Side-chain choices in a minibinder for an archaeal HMG-CoA reductase

A tryptophan on a loop was the most distinctive residue of this site, offering a binder both a broad aromatic face and a ring NH able to donate a hydrogen bond. It belonged to hydroxymethylglutaryl-CoA reductase from Candidatus Bathyarchaeota archaeon, the target of a helical minibinder of 91 residues. All structures and binding effects described here were computed, and none was measured in an experiment.

Target sequence: MASYYLPYVKGSMENVDLDEDGVKETLVLKFQNRVGSGTASVDLKVFVDGVDYTEKSSIKIADGEPKPLKPNMYVTSYYGDEIAILINHGGEVKPGKHKVTLKISVNWETYETTIEDEVK

Starting binder sequence: SKMFEEVRKAFSDFINKWVPAFLKTSSEEEVQEFAKVDKEIRNDIKKLEKNPKLLKKVLKEIKKHEDNAKDILKTMKEIRKVVRKLVKQNQ

This is the structural model for those sequences.
């Protein structure tokens, strides 16, 4: 299960205003890398309450620059890195309880996980 | 199977060795093509999971290139060609 090797950071689900226009348009979720260190091919699909936001999503590894999700992209991460998923929903995701589903292909494995948390 | 795990490890090690340097020197188009070929190879290797004799041939092909991949994209396409041929033999 992805939750054991890539645990979600409880309470990390929040809307932020990345473009400083006064609207908190980006949903952030945080995970820890407990898999190991290396480079992997990642295909990631992102859903918020059943709506596909993959094309508006980015992945940020530790202090690196966010990278837009692309099919079969390469990601380098070290054990213990914080991994953030940034979802530019433009204001469509309000504060409150939400379900985020990640469909993940990493190298040889494919799995799916759904996270429910309170968006601040 | 042990042979399946050995092939998966060998291919993953090959990728980890060469991809970081390849990413630094390659165009976005070349990186996208590399990633596509990589996924195709992995998917085809999985089709051979229950055939250790064919997997041994895949392992030999990967090992042939592990220390000398002057053109890594070309090398990946050569590996893909061999693996595709072996998948056809497995049918």
């Amino acid at each position: 299960m992805a939750s054991y090797y890539l645990p979600y950071v409880k309470g990390s689900m929040e809307n932020v205003d990345l473009d400083e226009d006064g609207v908190k348009e980006t949903l952030v979720l945080k995970f820890q890398n407990r898999v190991g260190s290396g480079t992997a091919s990642v295909d990631l699909k992102v859903f918020v309450d059943g709506v596909d936001y993959t094309e508006k999503s980015s992945i940020k590894i530790a202090d690196g620059e966010p990278k837009p999700l692309k099919p079969n992209m390469y990601v380098t991460s070290y054990y213990g890195d914080e991994i953030a998923i940034l979802i530019n929903h433009g204001g469509e995701v309000k504060p409150g309880k939400h379900k985020v589903t990640l469909k993940i292909s990493v190298n040889w494995e494919t799995y799916e996980t759904t996270i429910e948390d309170e968006v601040k | 199977s042990k042979m399946f795990e050995e092939v998966r490890k060998a291919f993953s090690d090959f990728i980890n060795k060469w991809v970081p340097a390849f990413l630094k020197t390659s165009s976005e188009e070349e990186v996208q093509e590399f990633a596509k070929v990589d996924k195709e190879i992995r998917n085809d290797i999985k089709k051979l999971e229950k055939n250790p004799k064919l997997l041994k041939k895949v392992l030999k092909e990967i090992k042939k290139h592990e220390d000398n991949a002057k053109d890594i994209l070309k090398t990946m396409k050569e590996i893909r060609k061999v693996v595709r041929k072996l998948v056809k033999q497995n049918q």

In the starting model, target Trp108 was surrounded by Arg8, Phe11 and Ser12 from binder helix 1 and by Arg42, Ile45 and Lys46 from helix 2. Target Tyr74, on a strand, met binder Val19, Leu23, Phe34, Ala35 and Asp38. Each variant was made from, and compared with, the best design so far, called the reference.

1. A helix 2 substitution in the binder, isoleucine 45 to valine, left predicted binding about as it was. Ile45 had rested against target Trp108, and valine keeps its branched, nonpolar character with one carbon fewer. The variant could not be placed reliably on the target, so the fate of that contact was unknown. The starting design remained the reference.

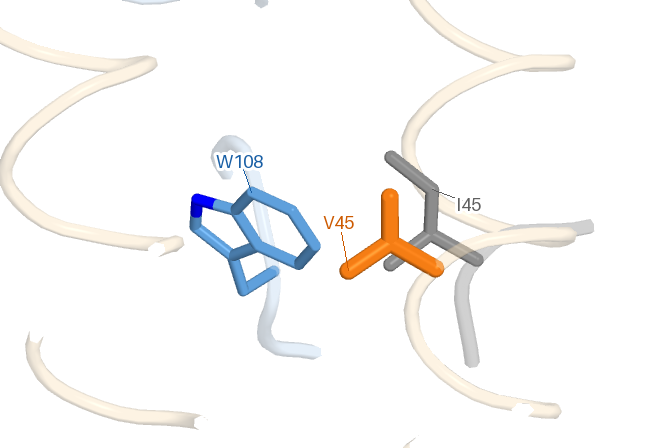
Binder isoleucine 45 to valine is shown beside target Trp108, with the old side chain in gray, the new one in orange and the target in blue. The close-ups each come from a single predicted structure, whose polar contacts are dashed; the text goes by what most predictions agree on, which may be fewer bonds.

2. Predicted binding worsened with phenylalanine 11 to alanine and glutamate 28 to leucine. Binder Phe11, in helix 1, had lain against target Trp108, while Glu28, in helix 2, had formed a salt bridge with target Lys70. Losing either the ring or the charge could have been costly, but the variant gave no dependable pose and the two effects could not be separated. Neither substitution was kept.

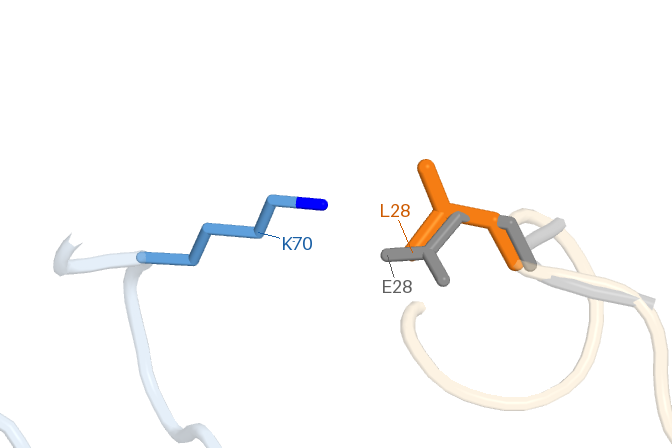
Binder glutamate 28 to leucine is shown near target Lys70, with the variant laid onto the earlier design's pose.

3. The variant combining valine 19 to tyrosine with arginine 42 to valine was predicted to bind less tightly than the reference. Binder Val19, in helix 1, had touched target Tyr74, and Arg42, in helix 2, had reached target Asn107 and Trp108. Tyrosine may have been too bulky for the first position, or valine too short for the second, although no reliable model of the complex showed which. Both were dropped.

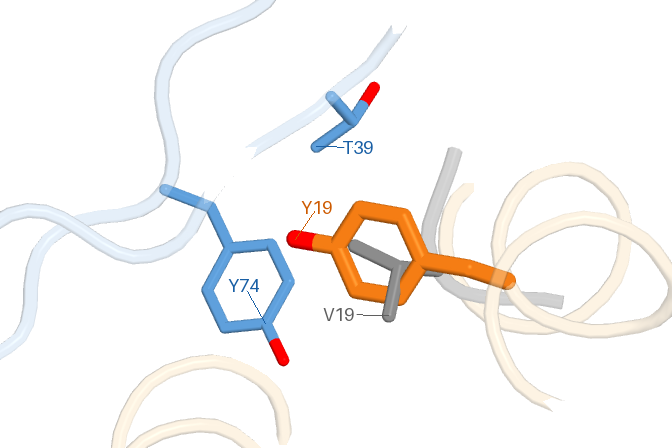
Binder valine 19 to tyrosine is shown with target Thr39 and Tyr74.

4. Two neighboring substitutions in binder helix 2, aspartate 38 to methionine and lysine 39 to aspartate, weakened predicted binding. Asp38 had hydrogen-bonded to target Tyr74 and leaned against it, while Lys39 had contacted target Asn72. Methionine is a poor replacement for a carboxylate as a hydrogen-bond acceptor, and aspartate at 39 shortened the side chain and reversed its charge. With the variant's placement uncertain, either was a plausible cause, and the reference stayed.

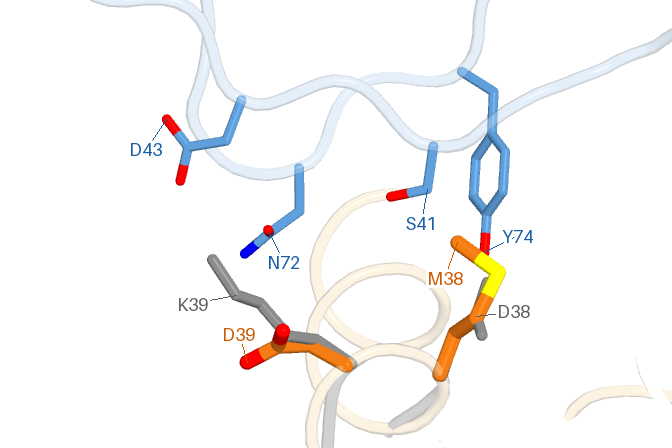
Binder aspartate 38 to methionine and lysine 39 to aspartate are laid onto the earlier design's pose, beside target Ser41, Asp43, Asn72 and Tyr74.

5. Computed binding worsened with glutamate 28 to tyrosine. A neutral ring could not reproduce the salt bridge between this helix 2 residue and target Lys70. No trustworthy pose emerged, but this single substitution, consistent with variant 2, suggested that the charge pair helped the starting design. Glu28 was retained.

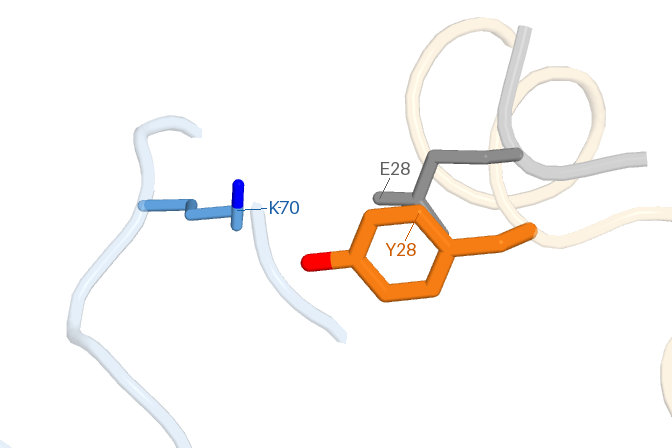
Binder glutamate 28 to tyrosine is shown with target Lys70.

6. Taken together, leucine 23 to aspartate and arginine 42 to tyrosine gave a variant expected to bind about as tightly as the reference. The binder, however, sat differently on the target. In helix 1, Leu23 had touched target Tyr74, whereas Asp23 formed a salt bridge with target Arg34 and both touched and hydrogen-bonded to target Tyr79. In helix 2, position 42 left target Asn107 and Trp108 for Ser37 and Tyr78. The tie therefore said little about how these side chains suited the original site, and they were not carried forward.

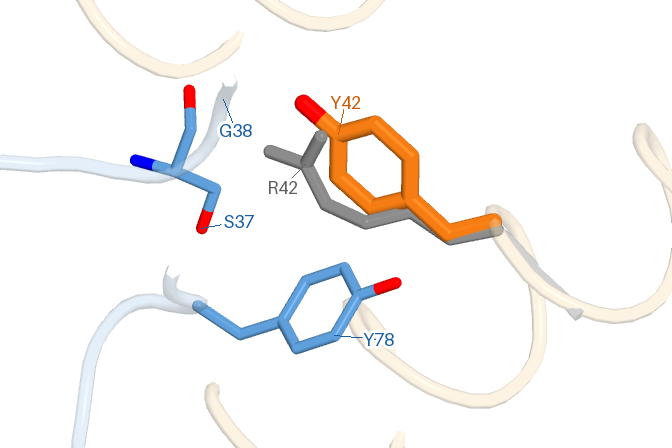
Binder arginine 42 to tyrosine is shown with target Ser37, Gly38 and Tyr78, with the old binder laid onto the new pose.

7. A pair of substitutions in binder helix 2, phenylalanine 34 to tyrosine and arginine 42 to valine, weakened predicted binding. The first added a hydroxyl to a ring that had met target Tyr74, and the second shortened the side chain that had reached target Asn107 and Trp108. Valine 42, shared with variant 3, was a reasonable suspect, but it was never tested alone and this pose too was unresolved. The reference was unchanged.

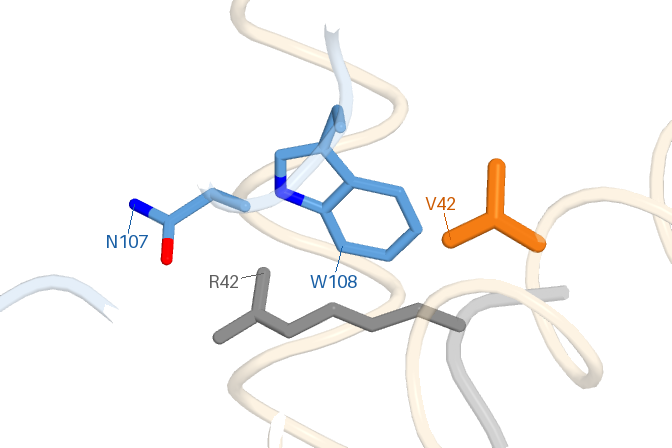
Binder arginine 42 to valine is shown near target Asn107 and Trp108, with the variant laid onto the earlier design's pose.

8. Predicted binding improved greatly with arginine 8 to lysine and serine 12 to aspartate, both in helix 1. Binder Lys8 stayed against target Trp108 but lacked arginine's salt bridge to target Glu109. Asp12 hydrogen-bonded to Trp108, as serine had, and also pressed against it, while binder Lys46 lost its contact there. A carboxylate is a good partner for an indole NH, which may explain the gain, although neither substitution was tested separately. This variant became the reference.

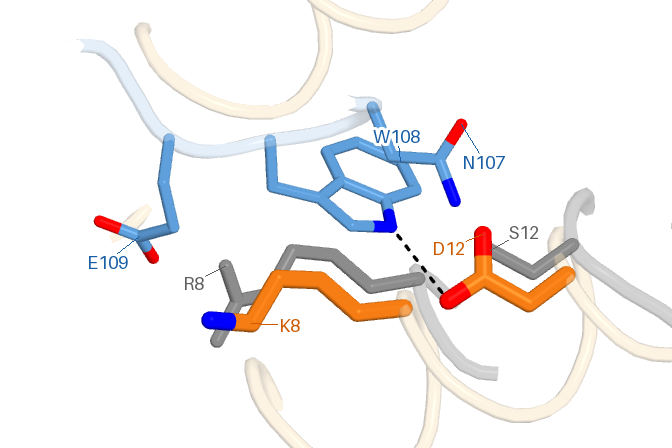
Binder arginine 8 to lysine and serine 12 to aspartate are shown with target Asn107, Trp108 and Glu109.

9. The variant with asparagine 16 to glutamine and alanine 35 to glycine was expected to bind about as well as the reference. In helix 1, the longer Gln16 preserved the hydrogen bond to the backbone of target Thr39 and added packing against Gly38 and Thr39. In helix 2, Gly35 gave up most of alanine's contact with target Asn72 and Tyr74. A gain and a loss may have canceled, or both may have mattered little. Neither substitution was adopted.

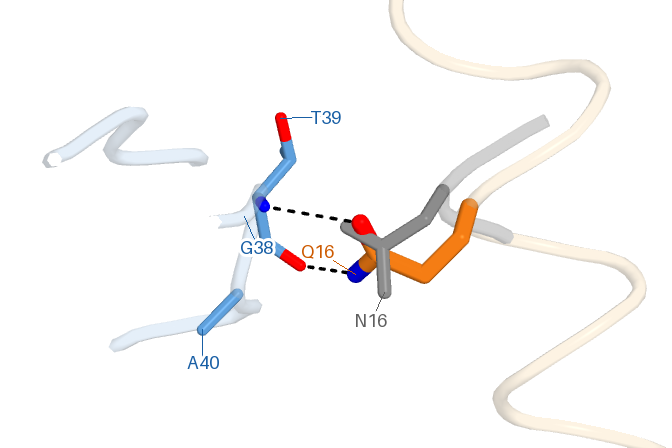
Binder asparagine 16 to glutamine is shown with target Gly38, Thr39 and Ala40.

10. A single substitution in binder helix 2, phenylalanine 34 to alanine, greatly strengthened predicted binding. Phenylalanine had lain against target Tyr74, which alanine only grazed. Nearby, however, binder Ala35 gained contact with target Met73, and binder Lys39 gained a hydrogen bond to target Ser105. The large ring may have kept the helix from settling against the target, so that removing one contact allowed others to form. Ala34 was carried into the new reference.

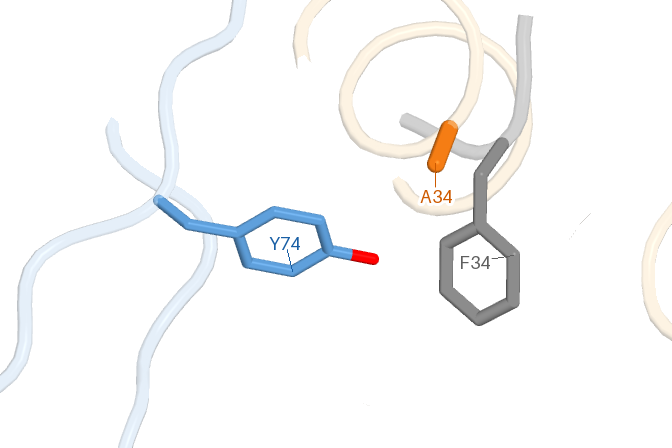
Binder phenylalanine 34 to alanine is shown with target Tyr74.

11. Modeled binding held with isoleucine 45 to valine, now tried on the updated reference. Valine reached from helix 2 to target Trp108 just as isoleucine had. Together with variant 1, this suggested that the extra carbon contributed little. The reference kept Ile45.

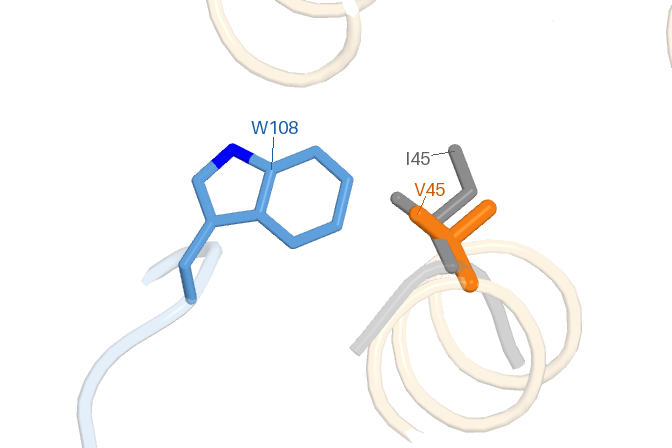
Binder isoleucine 45 to valine is shown next to target Trp108.

12. Taken alone, arginine 42 to tyrosine was predicted to make the binder hold the target far less tightly. Like arginine in the reference, tyrosine hydrogen-bonded to target Asn107 and lay against Asn107 and Trp108. Elsewhere in helix 2, the backbone of Ala34 gained a hydrogen bond to target Tyr74, and Ala35 lost touch with target Met73. These small shifts did not explain so large a decline, though arginine's charge or flexibility may have mattered in this pose, which variant 6 had left. Arg42 stayed.

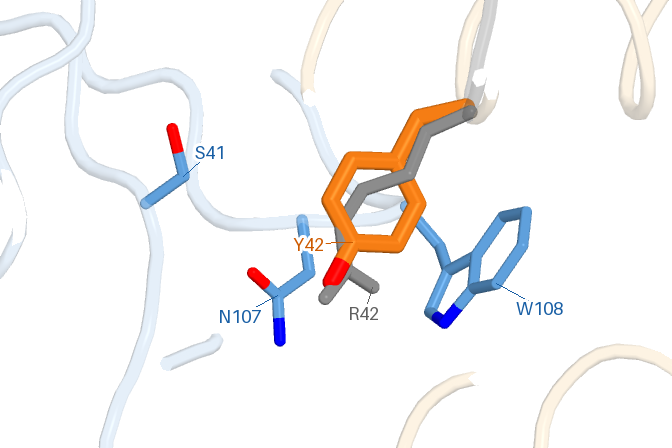
Binder arginine 42 to tyrosine is shown with target Ser41, Asn107 and Trp108.

13. Two widely spaced substitutions in the binder, valine 31 to glutamine and arginine 84 to lysine, strengthened predicted binding. Position 31, in helix 2, only brushed target Tyr74 before and after, and position 84, in helix 4, had no persistent target contact in either form. The gains lay elsewhere: the backbone of binder Ala34 hydrogen-bonded to Tyr74, and binder Asp38 met target Ser41. The effect was presumably indirect and could not be assigned to either substitution. Both entered the reference.

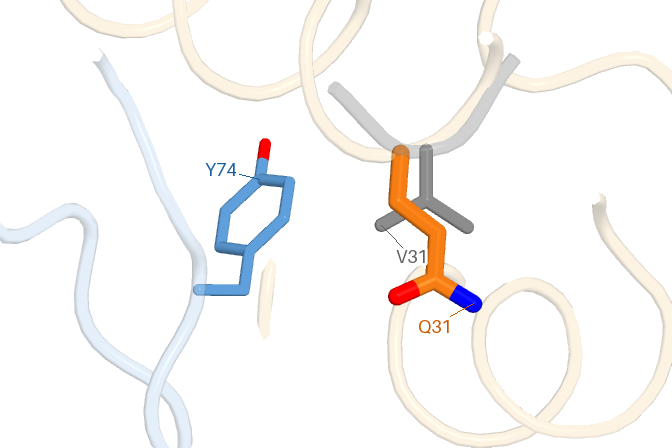
Binder valine 31 to glutamine is shown with target Tyr74.

14. Computed binding worsened sharply with lysine 8 to isoleucine and arginine 42 to lysine. Binder Ile8 still touched target Trp108, and Lys42 kept arginine's contacts while adding a hydrogen bond from its own backbone to Trp108. Along helix 1, however, Phe4 came against the tryptophan, while Phe11 lost its packing there and Asp12 lost both its packing and its hydrogen bond. That rearrangement was a likely cause, though either substitution could have triggered it. Both were discarded.

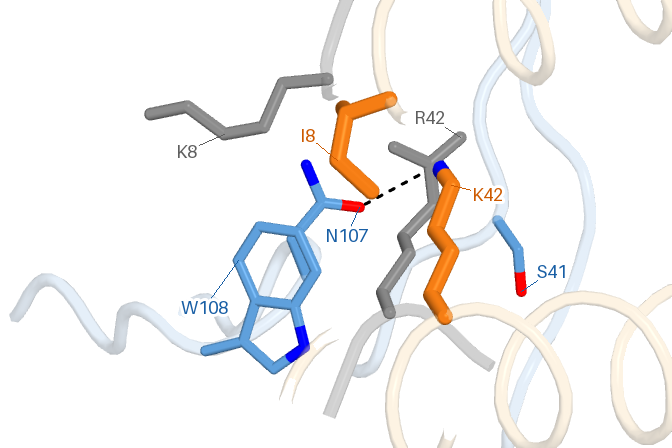
Binder arginine 42 to lysine and lysine 8 to isoleucine are shown with target Ser41, Asn107 and Trp108.

15. On its own, leucine 23 to tyrosine gave a variant expected to bind far less tightly than the reference. This helix 1 position still contacted target Tyr74, and binder Asp38 exchanged its packing against target Ser41 for a hydrogen bond. The contacts offered no clear explanation, although a larger, rigid ring may have fitted less well beside Tyr74. Leu23 was kept.

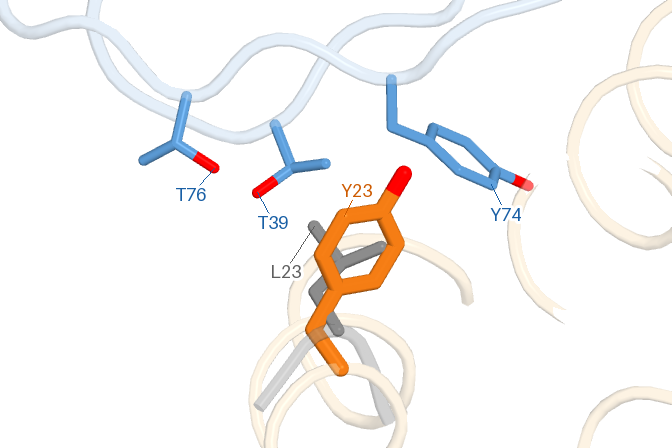
Binder leucine 23 to tyrosine is shown with target Thr39, Tyr74 and Thr76.

16. Substitutions in binder helices 1 and 2, aspartate 12 to glutamate and aspartate 38 to histidine, greatly weakened predicted binding. Both preserved their direct contacts, Glu12 with target Trp108 and His38 with target Ser41 and Tyr74. Binder Lys39, however, traded its hydrogen bond to target Ser105 for one to Asn72 and a salt bridge with Asp43, and binder Arg42 gained a hydrogen bond to the backbone of target Asn107. Binder Ala35 and Lys36 lost contact with target Met73 and Asn72, respectively. One or both larger side chains may have disturbed the seating of helix 2, and neither was kept.

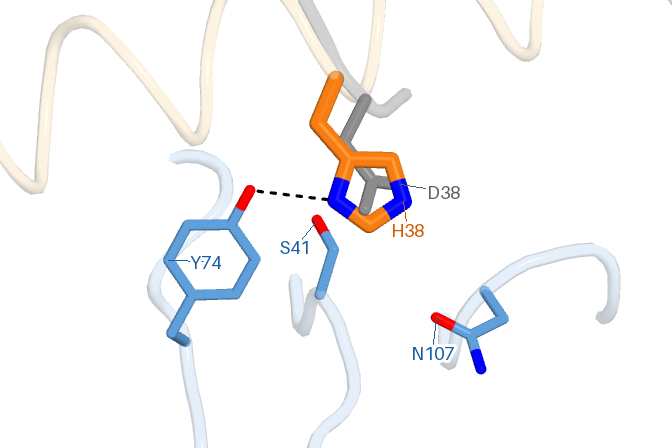
Binder aspartate 38 to histidine is shown with target Ser41, Tyr74 and Asn107.

The best design overall was variant 13, which differed from the start by Lys8, Asp12, Gln31, Ala34 and Lys84. It was predicted to bind far better than the starting design, and its interface was modeled with confidence.

Final binder sequence: SKMFEEVKKAFDDFINKWVPAFLKTSSEEEQQEAAKVDKEIRNDIKKLEKNPKLLKKVLKEIKKHEDNAKDILKTMKEIRKVVKKLVKQNQ

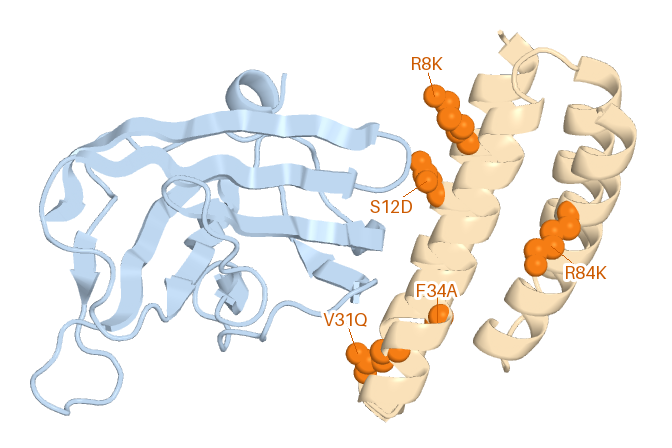
The whole final complex is shown with the target in pale blue, the binder in pale orange and the side chains that differ from the start as orange spheres.

The predictions favored a binder that gripped both aromatic residues of the site. Around target Trp108, this meant the pairing of Lys8 with a hydrogen-bonding Asp12, an aromatic Phe11, and isoleucine or valine at 45, with Arg42 also reaching target Asn107. An amide side chain at binder position 16 held the backbone of target Thr39.

Around target Tyr74, the predictions favored aliphatic Val19 and Leu23, a hydrogen-bonding Asp38, and small alanines at 34 and 35, with Lys39 reaching target Ser105. Gln31 and Lys84 helped as a pair. Glu28 was preferred in the starting design, although in the final model it was binder Gln32 that met target Lys70.

The clearest things to avoid in this pose were phenylalanine at 34 and tyrosine at 23 or 42, along with tyrosine at 28 in the starting design. Valine or lysine at 42, isoleucine at 8, alanine at 11, tyrosine at 19, aspartate at 39 and larger replacements for Asp12 or Asp38 were also disfavored, though only as members of pairs.